Nanobody variants against a fission yeast EH domain

The target is an EH domain from C800.10c, an uncharacterized calcium-binding protein of Schizosaccharomyces pombe. The site spans helices and loops, with aromatic and aliphatic side chains alongside acidic and polar ones.

Target sequence: DLTSFCQLFSNVDKAHKGYVSGSEAYSFFLASKLPEDVLAQIWDLSDTNSNGKLNIGEFCISLYLIKLKLSGKELPKVLPSSMLSSVAPL

Starting nanobody sequence: ELQLVESGGGLVQAGGSLTVSCAASGFTVGDFMMGWSRQAPGKERELVAYIKVNGRTYYEDTVKGRFTISRDNAKNTLYLQMNSLKPEDTAMYYCARGGIGPDGHYYWGQGTQVTVSG

All structures and binding outcomes here come from computational prediction, and none is measured. Numbering runs sequentially along each chain and follows no antibody scheme. Each step edits the reference, meaning the best design so far. Edited residues and the CDR loops belong to the binder, and their partners are marked as the target's.

How is binding affected by tyrosine in place of Arg97 and asparagine in place of Ile100? In CDR3, Arg97 forms a salt bridge with target Asp37, while Ile100 nestles against target Tyr26, Phe29, Leu39 and Trp43. Predicted binding suffers greatly, and no reliable pose emerges. Losing a charge pair and putting an amide in a hydrophobic patch could both contribute.

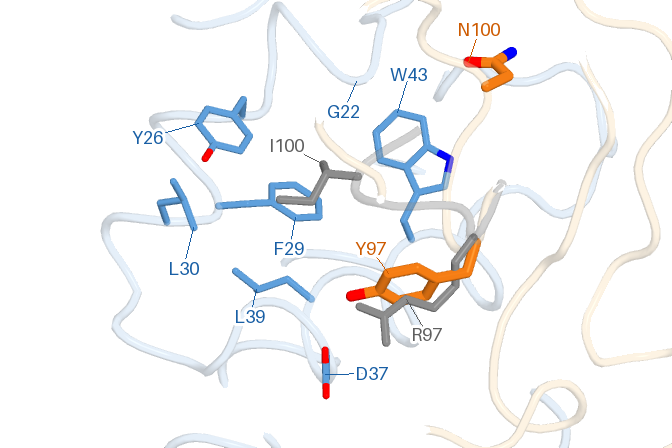
Asn100 and Tyr97 overlaid on the reference pose near target Tyr26, Asp37 and Trp43, with old side chains gray, new ones orange and target residues blue. Only one of the repeated predictions is pictured each time, with dashes for its possible hydrogen bonds; the discussion ignores those that don't recur across predictions.

Is the binder improved by glycine in place of Lys52 and asparagine in place of Gly99? Lys52, in CDR2, forms a salt bridge with target Asp44, hydrogen-bonds to the target backbone at Asp44 and Asp47, and rests on target Ser50. Gly99, in CDR3, grazes target Ala40 and Trp43. It appears not; predicted binding worsens sharply. The pose is uncertain, but glycine has no side chain to sustain lysine's polar network.

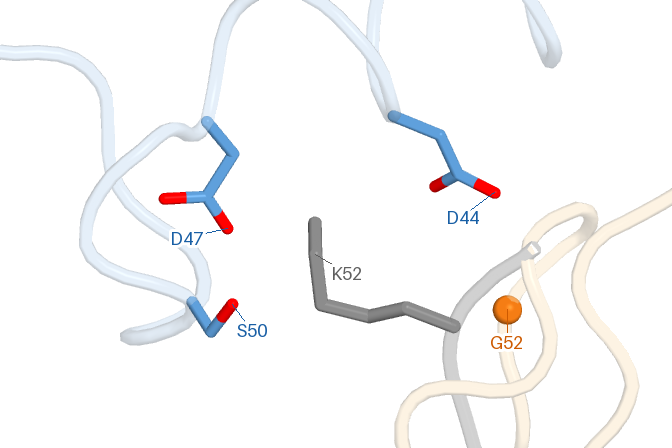
Glycine in place of Lys52, with target Asp44, Asp47 and Ser50.

What happens to complex formation with histidine in place of Asp31 and tyrosine in place of Phe32? In CDR1, Asp31 makes a backbone hydrogen bond to target Gln41, and Phe32 lies against target Asp37, Ala40 and Gln41. Complex formation is predicted to be essentially unaffected, and the reference stays. His31 only brushes target Gln41, Tyr32 retains target Asp37, and binder Lys52 loses its salt bridge. The contacts do not explain why these losses are tolerated.

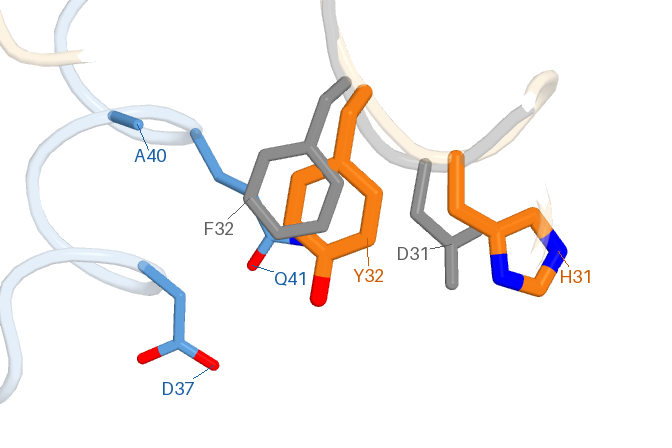
His31 and Tyr32 beside target Asp37, Ala40 and Gln41.

Is the binder better or worse with alanine in place of Phe32 and arginine in place of His105? Phe32 covers target Asp37, Ala40 and Gln41, and His105, in CDR3, leans on target Tyr26. It is predicted to be a much worse binder, with no dependable pose. Since tyrosine is tolerated at 32, losing the ring may matter, though Arg105 could share the blame.

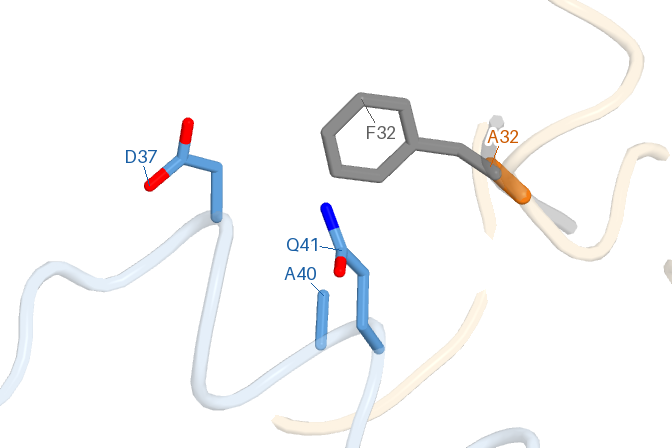
Alanine in place of Phe32, with target Asp37, Ala40 and Gln41.

What is the effect of serine in place of Gly101 and lysine in place of Asp103? In CDR3, Gly101 skims target Gly22 and Trp43, while Asp103 hydrogen-bonds to target Ser23 and the backbone of target Gly22. The predicted effect is about neutral, and neither edit is kept. The pose shifts, with Ser101 meeting target Tyr26 and Lys103 finding no lasting partner. Binder Asp31 and Phe32 lose contacts, perhaps offset by binder Met33 settling on target Trp43 and Asp44 and binder Tyr50 hydrogen-bonding to that tryptophan.

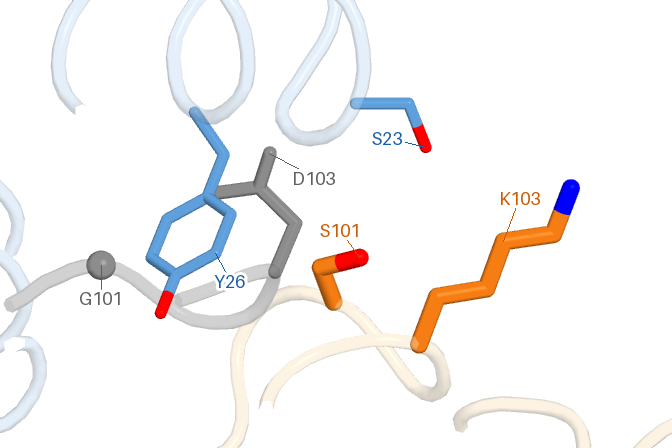
Lys103 and Ser101 with target Ser23 and Tyr26, the old binder overlaid on the new pose.

Does the binder benefit from arginine in place of Lys52 and asparagine in place of Gly99? Lys52 engages target Asp44, Asp47 and Ser50, and Gly99 lies lightly against target Ala40 and Trp43. It appears not; modelled binding worsens, and the pose is unresolved. The loss is smaller than with glycine at 52 and the same Asn99, suggesting that a long, positive side chain helps there.

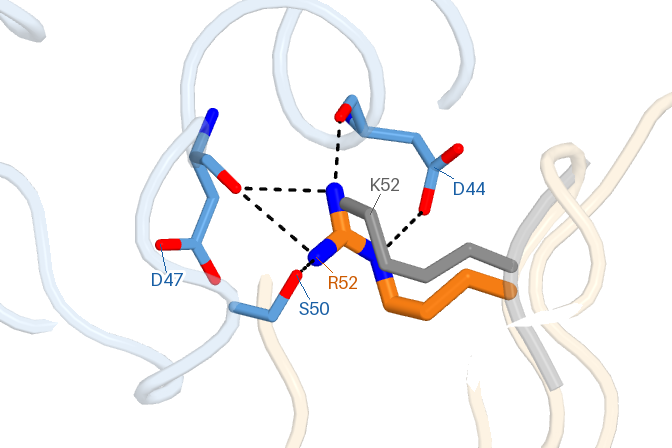
Arginine in place of Lys52, with target Asp44, Asp47 and Ser50.

How does complex formation respond to phenylalanine in place of His105 and arginine in place of Tyr107? His105 rests on target Tyr26, and Tyr107, also in CDR3, just reaches target Glu36. Complex formation is predicted to be disfavoured. Neither newcomer holds a contact. Binder Met33 gains target Asp44, but binder Pro102 leaves target Gly52 and binder Asp103 loses its bond to target Ser23, so CDR3 probably sits less snugly.

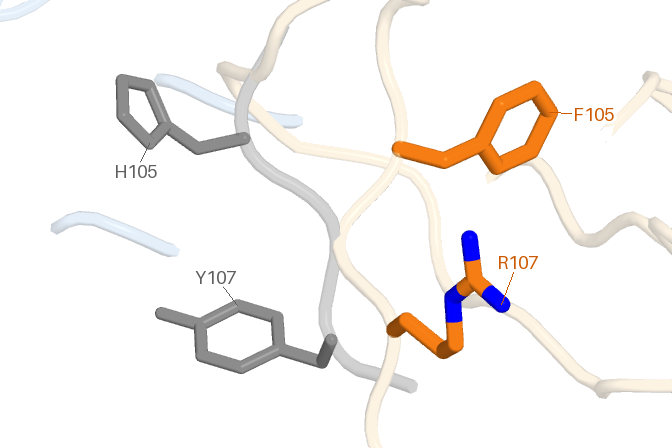
Phe105 and Arg107, with the old binder overlaid on the new pose.

Do tyrosine in place of Phe32 and leucine in place of Lys52 make a better or a worse binder? Phe32 touches target Asp37, Ala40 and Gln41, while Lys52 bonds to target Asp44 and Asp47. The prediction is a far worse binder, lacking a trustworthy pose. Tyr32 is tolerated in an earlier pairing, so suspicion falls on leucine, whose side chain offers neither charge nor hydrogen bonds.

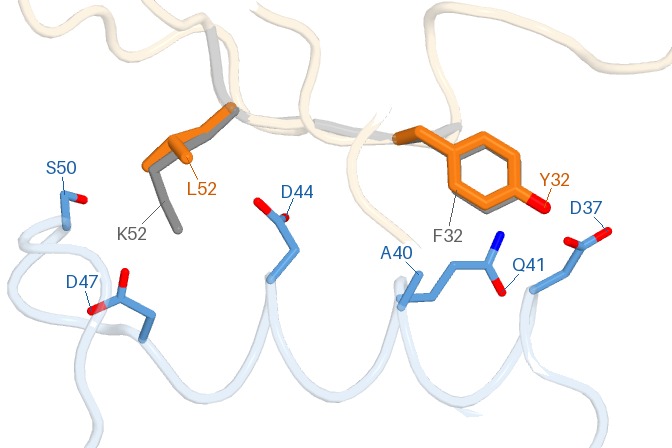
Leu52 and Tyr32 overlaid on the reference pose near target Asp37, Gln41, Asp44 and Asp47.

How does binding change with lysine in place of Met33 and tryptophan in place of Gly101? Met33, in CDR1, grazes target Asp44, as Gly101 does target Gly22 and Trp43. The computed effect is strongly unfavourable, and no clear pose forms. A bulky indole may not fit where glycine and serine do, although the lysine's share is unknown.

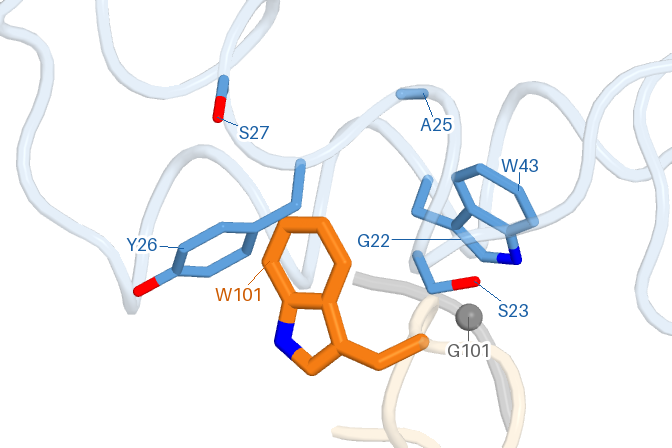
Tryptophan in place of Gly101, overlaid on the reference pose near target Gly22, Tyr26 and Trp43.

Is the binder improved by glutamine in place of Ile100 and isoleucine in place of Pro102? Ile100 occupies the target's hydrophobic patch, and Pro102 lies on target Trp43 and Gly52. It appears not; predicted binding falls steeply, leaving the pose in doubt. A polar amide at 100 again seems a poor match for the patch, and replacing proline may also reshape the loop.

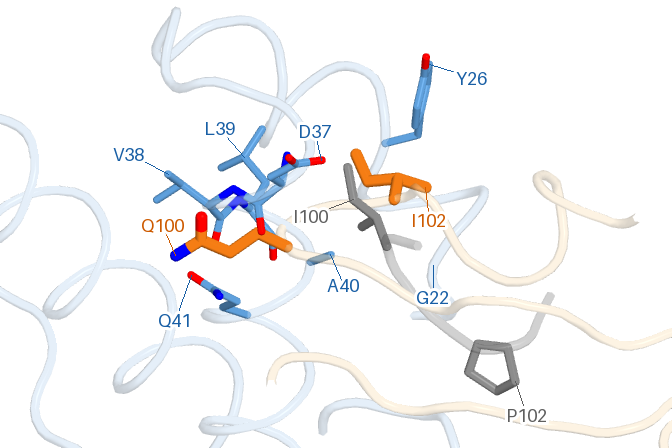
Gln100 and Ile102 overlaid on the reference pose near target Tyr26, Leu39 and Ala40.

What do isoleucine in place of Val53 and methionine in place of Gly99 do to complex formation? Val53, in CDR2, sits against target Asp44, and Gly99 skims target Ala40 and Trp43. Complex formation is predicted to be favoured, and both edits enter the reference. Ile53 presses on target Gln41 and Asp44, making a backbone hydrogen bond to the latter, while Met99 reaches target Glu36. Either larger side chain may help by burying more surface.

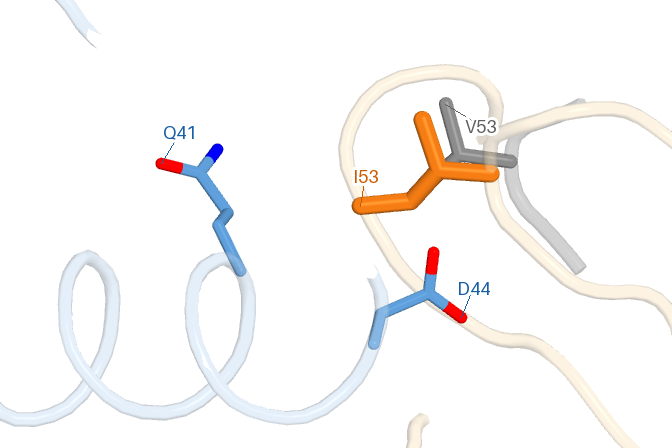
Isoleucine in place of Val53, with target Gln41 and Asp44.

Is the binder better or worse with histidine in place of Met33, tyrosine in place of Arg97 and methionine in place of Gly101? Arg97 pairs with target Asp37, while Met33 brushes target Asp44 and Gly101 brushes target Gly22 and Trp43. It is modelled as far worse, without a credible pose. The lost salt bridge and crowding at 101 are plausible causes that cannot be separated.

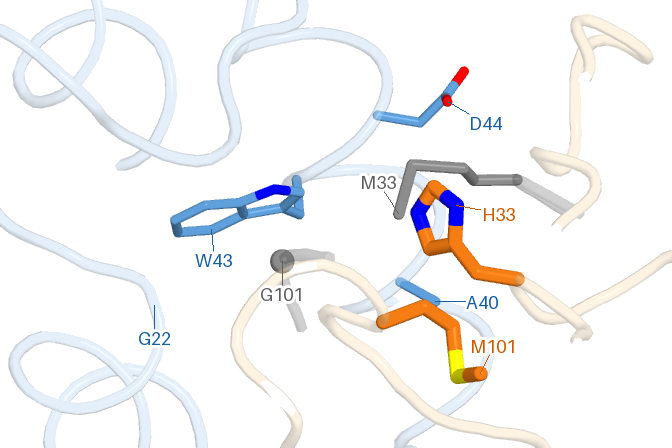
His33 and Met101 with target Gly22, Ala40, Trp43 and Asp44.

What is the effect of isoleucine in place of Tyr58, glycine in place of Met99 and glycine in place of Pro102? Tyr58, in CDR2, just reaches target Ser50, Met99 rests on target Glu36, and Pro102 on target Gly52. Predicted binding improves, and this becomes the reference. Ile58 settles against target Ser50, while both glycines touch the target only faintly. Binder Asp31 gains a salt bridge to target Lys77, and binder Met33 and Ile53 gain packing on target Asp44 and Leu45 respectively, though binder Ile100 leaves target Phe29. A more flexible CDR3 may let the other loops seat better.

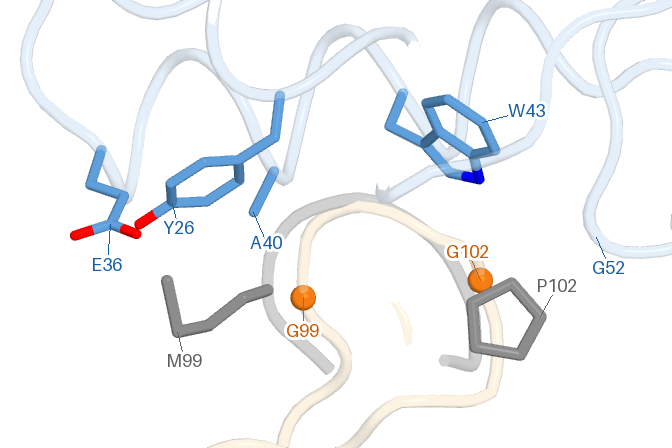
Gly99 and Gly102 with target Glu36, Ala40, Trp43 and Gly52.

Is the binder helped by histidine in place of Ile53 and methionine in place of Tyr106? Ile53 now contacts target Gln41, Asp44, Leu45 and Lys77, whereas Tyr106, in CDR3, has no regular partner. It appears not; computed binding worsens. His53 adds a hydrogen bond to target Asp44 but gives up target Gln41 and Lys77, and binder Lys52 stops packing on that aspartate. These losses seem to outweigh gains such as Met106 meeting target Glu36.

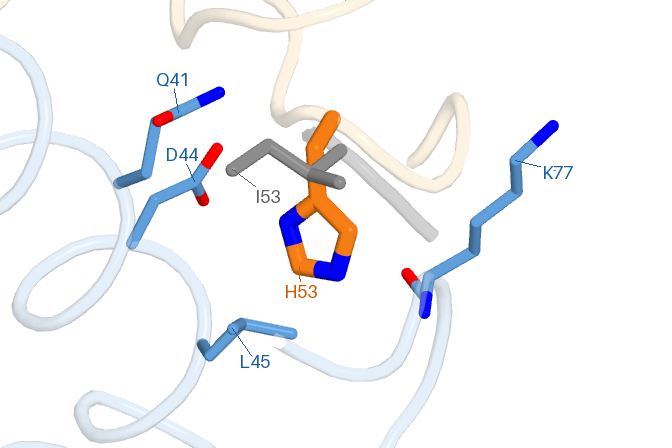
Histidine in place of Ile53, with target Gln41, Asp44, Leu45 and Lys77.

How does complex formation fare with serine in place of Thr28 and arginine in place of Met33? In CDR1, Thr28 has no lasting target contact, and Met33 lies against target Asp44. Complex formation is predicted to be favoured, and the reference takes both edits. Ser28 remains unengaged, and Arg33 rests on the same aspartate. Positive charge may suit this acidic surface, but no new salt bridge appears, so the contacts leave the gain unexplained.

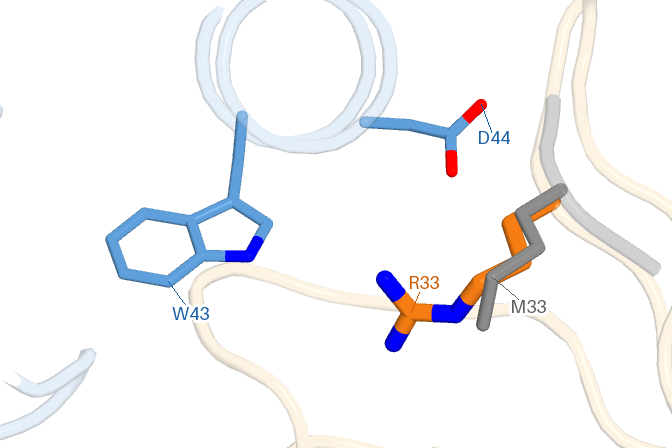
Arginine in place of Met33, with target Trp43 and Asp44.

Do threonine in place of Ile53 and glycine in place of Ile100 give a better or a worse binder? Ile53 spans target Gln41, Asp44, Leu45 and Lys77, and Ile100 covers target Tyr26, Leu39 and Trp43. A much worse binder is predicted. Thr53 hydrogen-bonds to target Asp44 and the Gly100 backbone to target Glu36, but both positions lose their packing, and binder Gly30 loses its bond to target Lys77. Polar contacts apparently cannot replace the buried hydrocarbon.

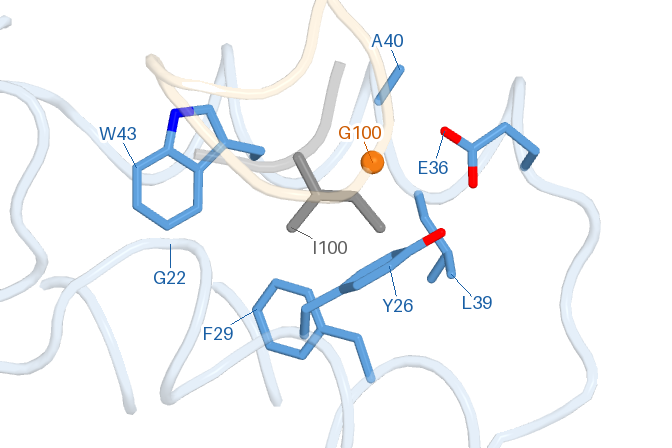
Glycine in place of Ile100, with target Tyr26, Glu36, Leu39 and Trp43.

How is binding affected by glutamate in place of Gly30, phenylalanine in place of Arg97 and tryptophan in place of Tyr106? Gly30, in CDR1, makes a backbone hydrogen bond to target Lys77, while Arg97 and Tyr106 now graze target Asp37 and Glu36 respectively. Predicted binding suffers. Glu30 scarcely reaches target Lys77 and neither new ring engages, although binder Gly101 gains a backbone hydrogen bond to target Trp43. The lost bond at 30 may be partly responsible.

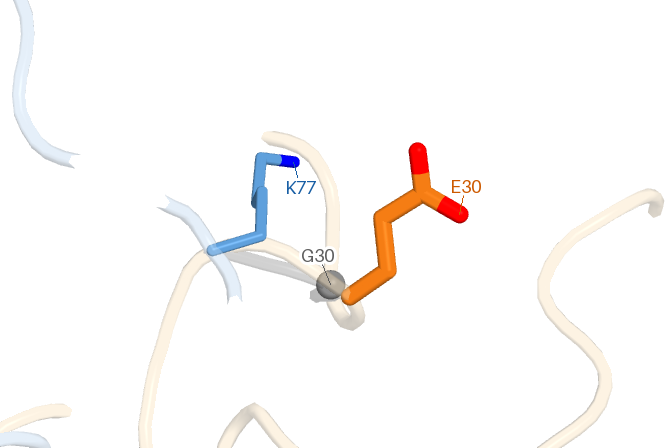
Glutamate in place of Gly30, with target Lys77.

The best design overall carries Ser28, Arg33, Ile53, Ile58 and Gly102, with position 99 back at glycine. It is predicted to bind far better than the start, and its interface is modelled with confidence.

Final sequence: ELQLVESGGGLVQAGGSLTVSCAASGFSVGDFRMGWSRQAPGKERELVAYIKINGRTIYEDTVKGRFTISRDNAKNTLYLQMNSLKPEDTAMYYCARGGIGGDGHYYWGQGTQVTVSG

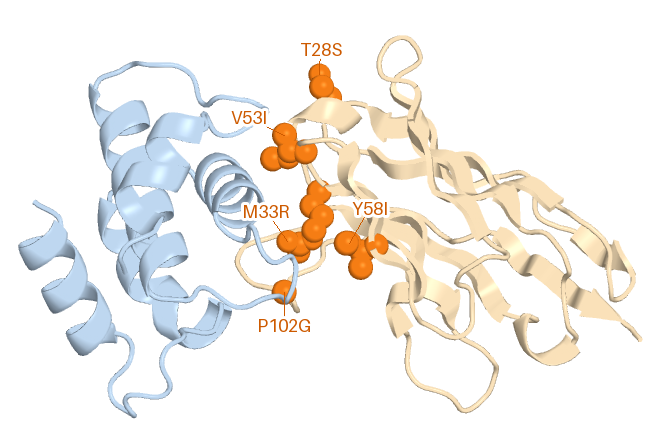
The final complex, with the target pale blue, the binder pale orange and side chains that differ from the start as orange spheres.

The predictions favour a binder with two main anchors. One is hydrophobic, with Ile100 against target Tyr26, Leu39 and Trp43. The other centres on target Asp44, where binder Lys52 supplies charge and hydrogen bonds, Ile53 supplies broad aliphatic packing, and Arg33 lies alongside. Around these, binder Gly30 and Asp31 hold target Lys77, an aromatic ring at 32 meets target Asp37, and binder Tyr50, Arg56 and Ile58 gather at target Ser50.

The predictions disfavour variants with polar residues or glycine at 100, uncharged residues at 52, histidine or threonine at 53, alanine at 32, bulky side chains at 101, aromatics at 97 or a replacement for His105. Because the edits come in combinations, each of these preferences remains an inference.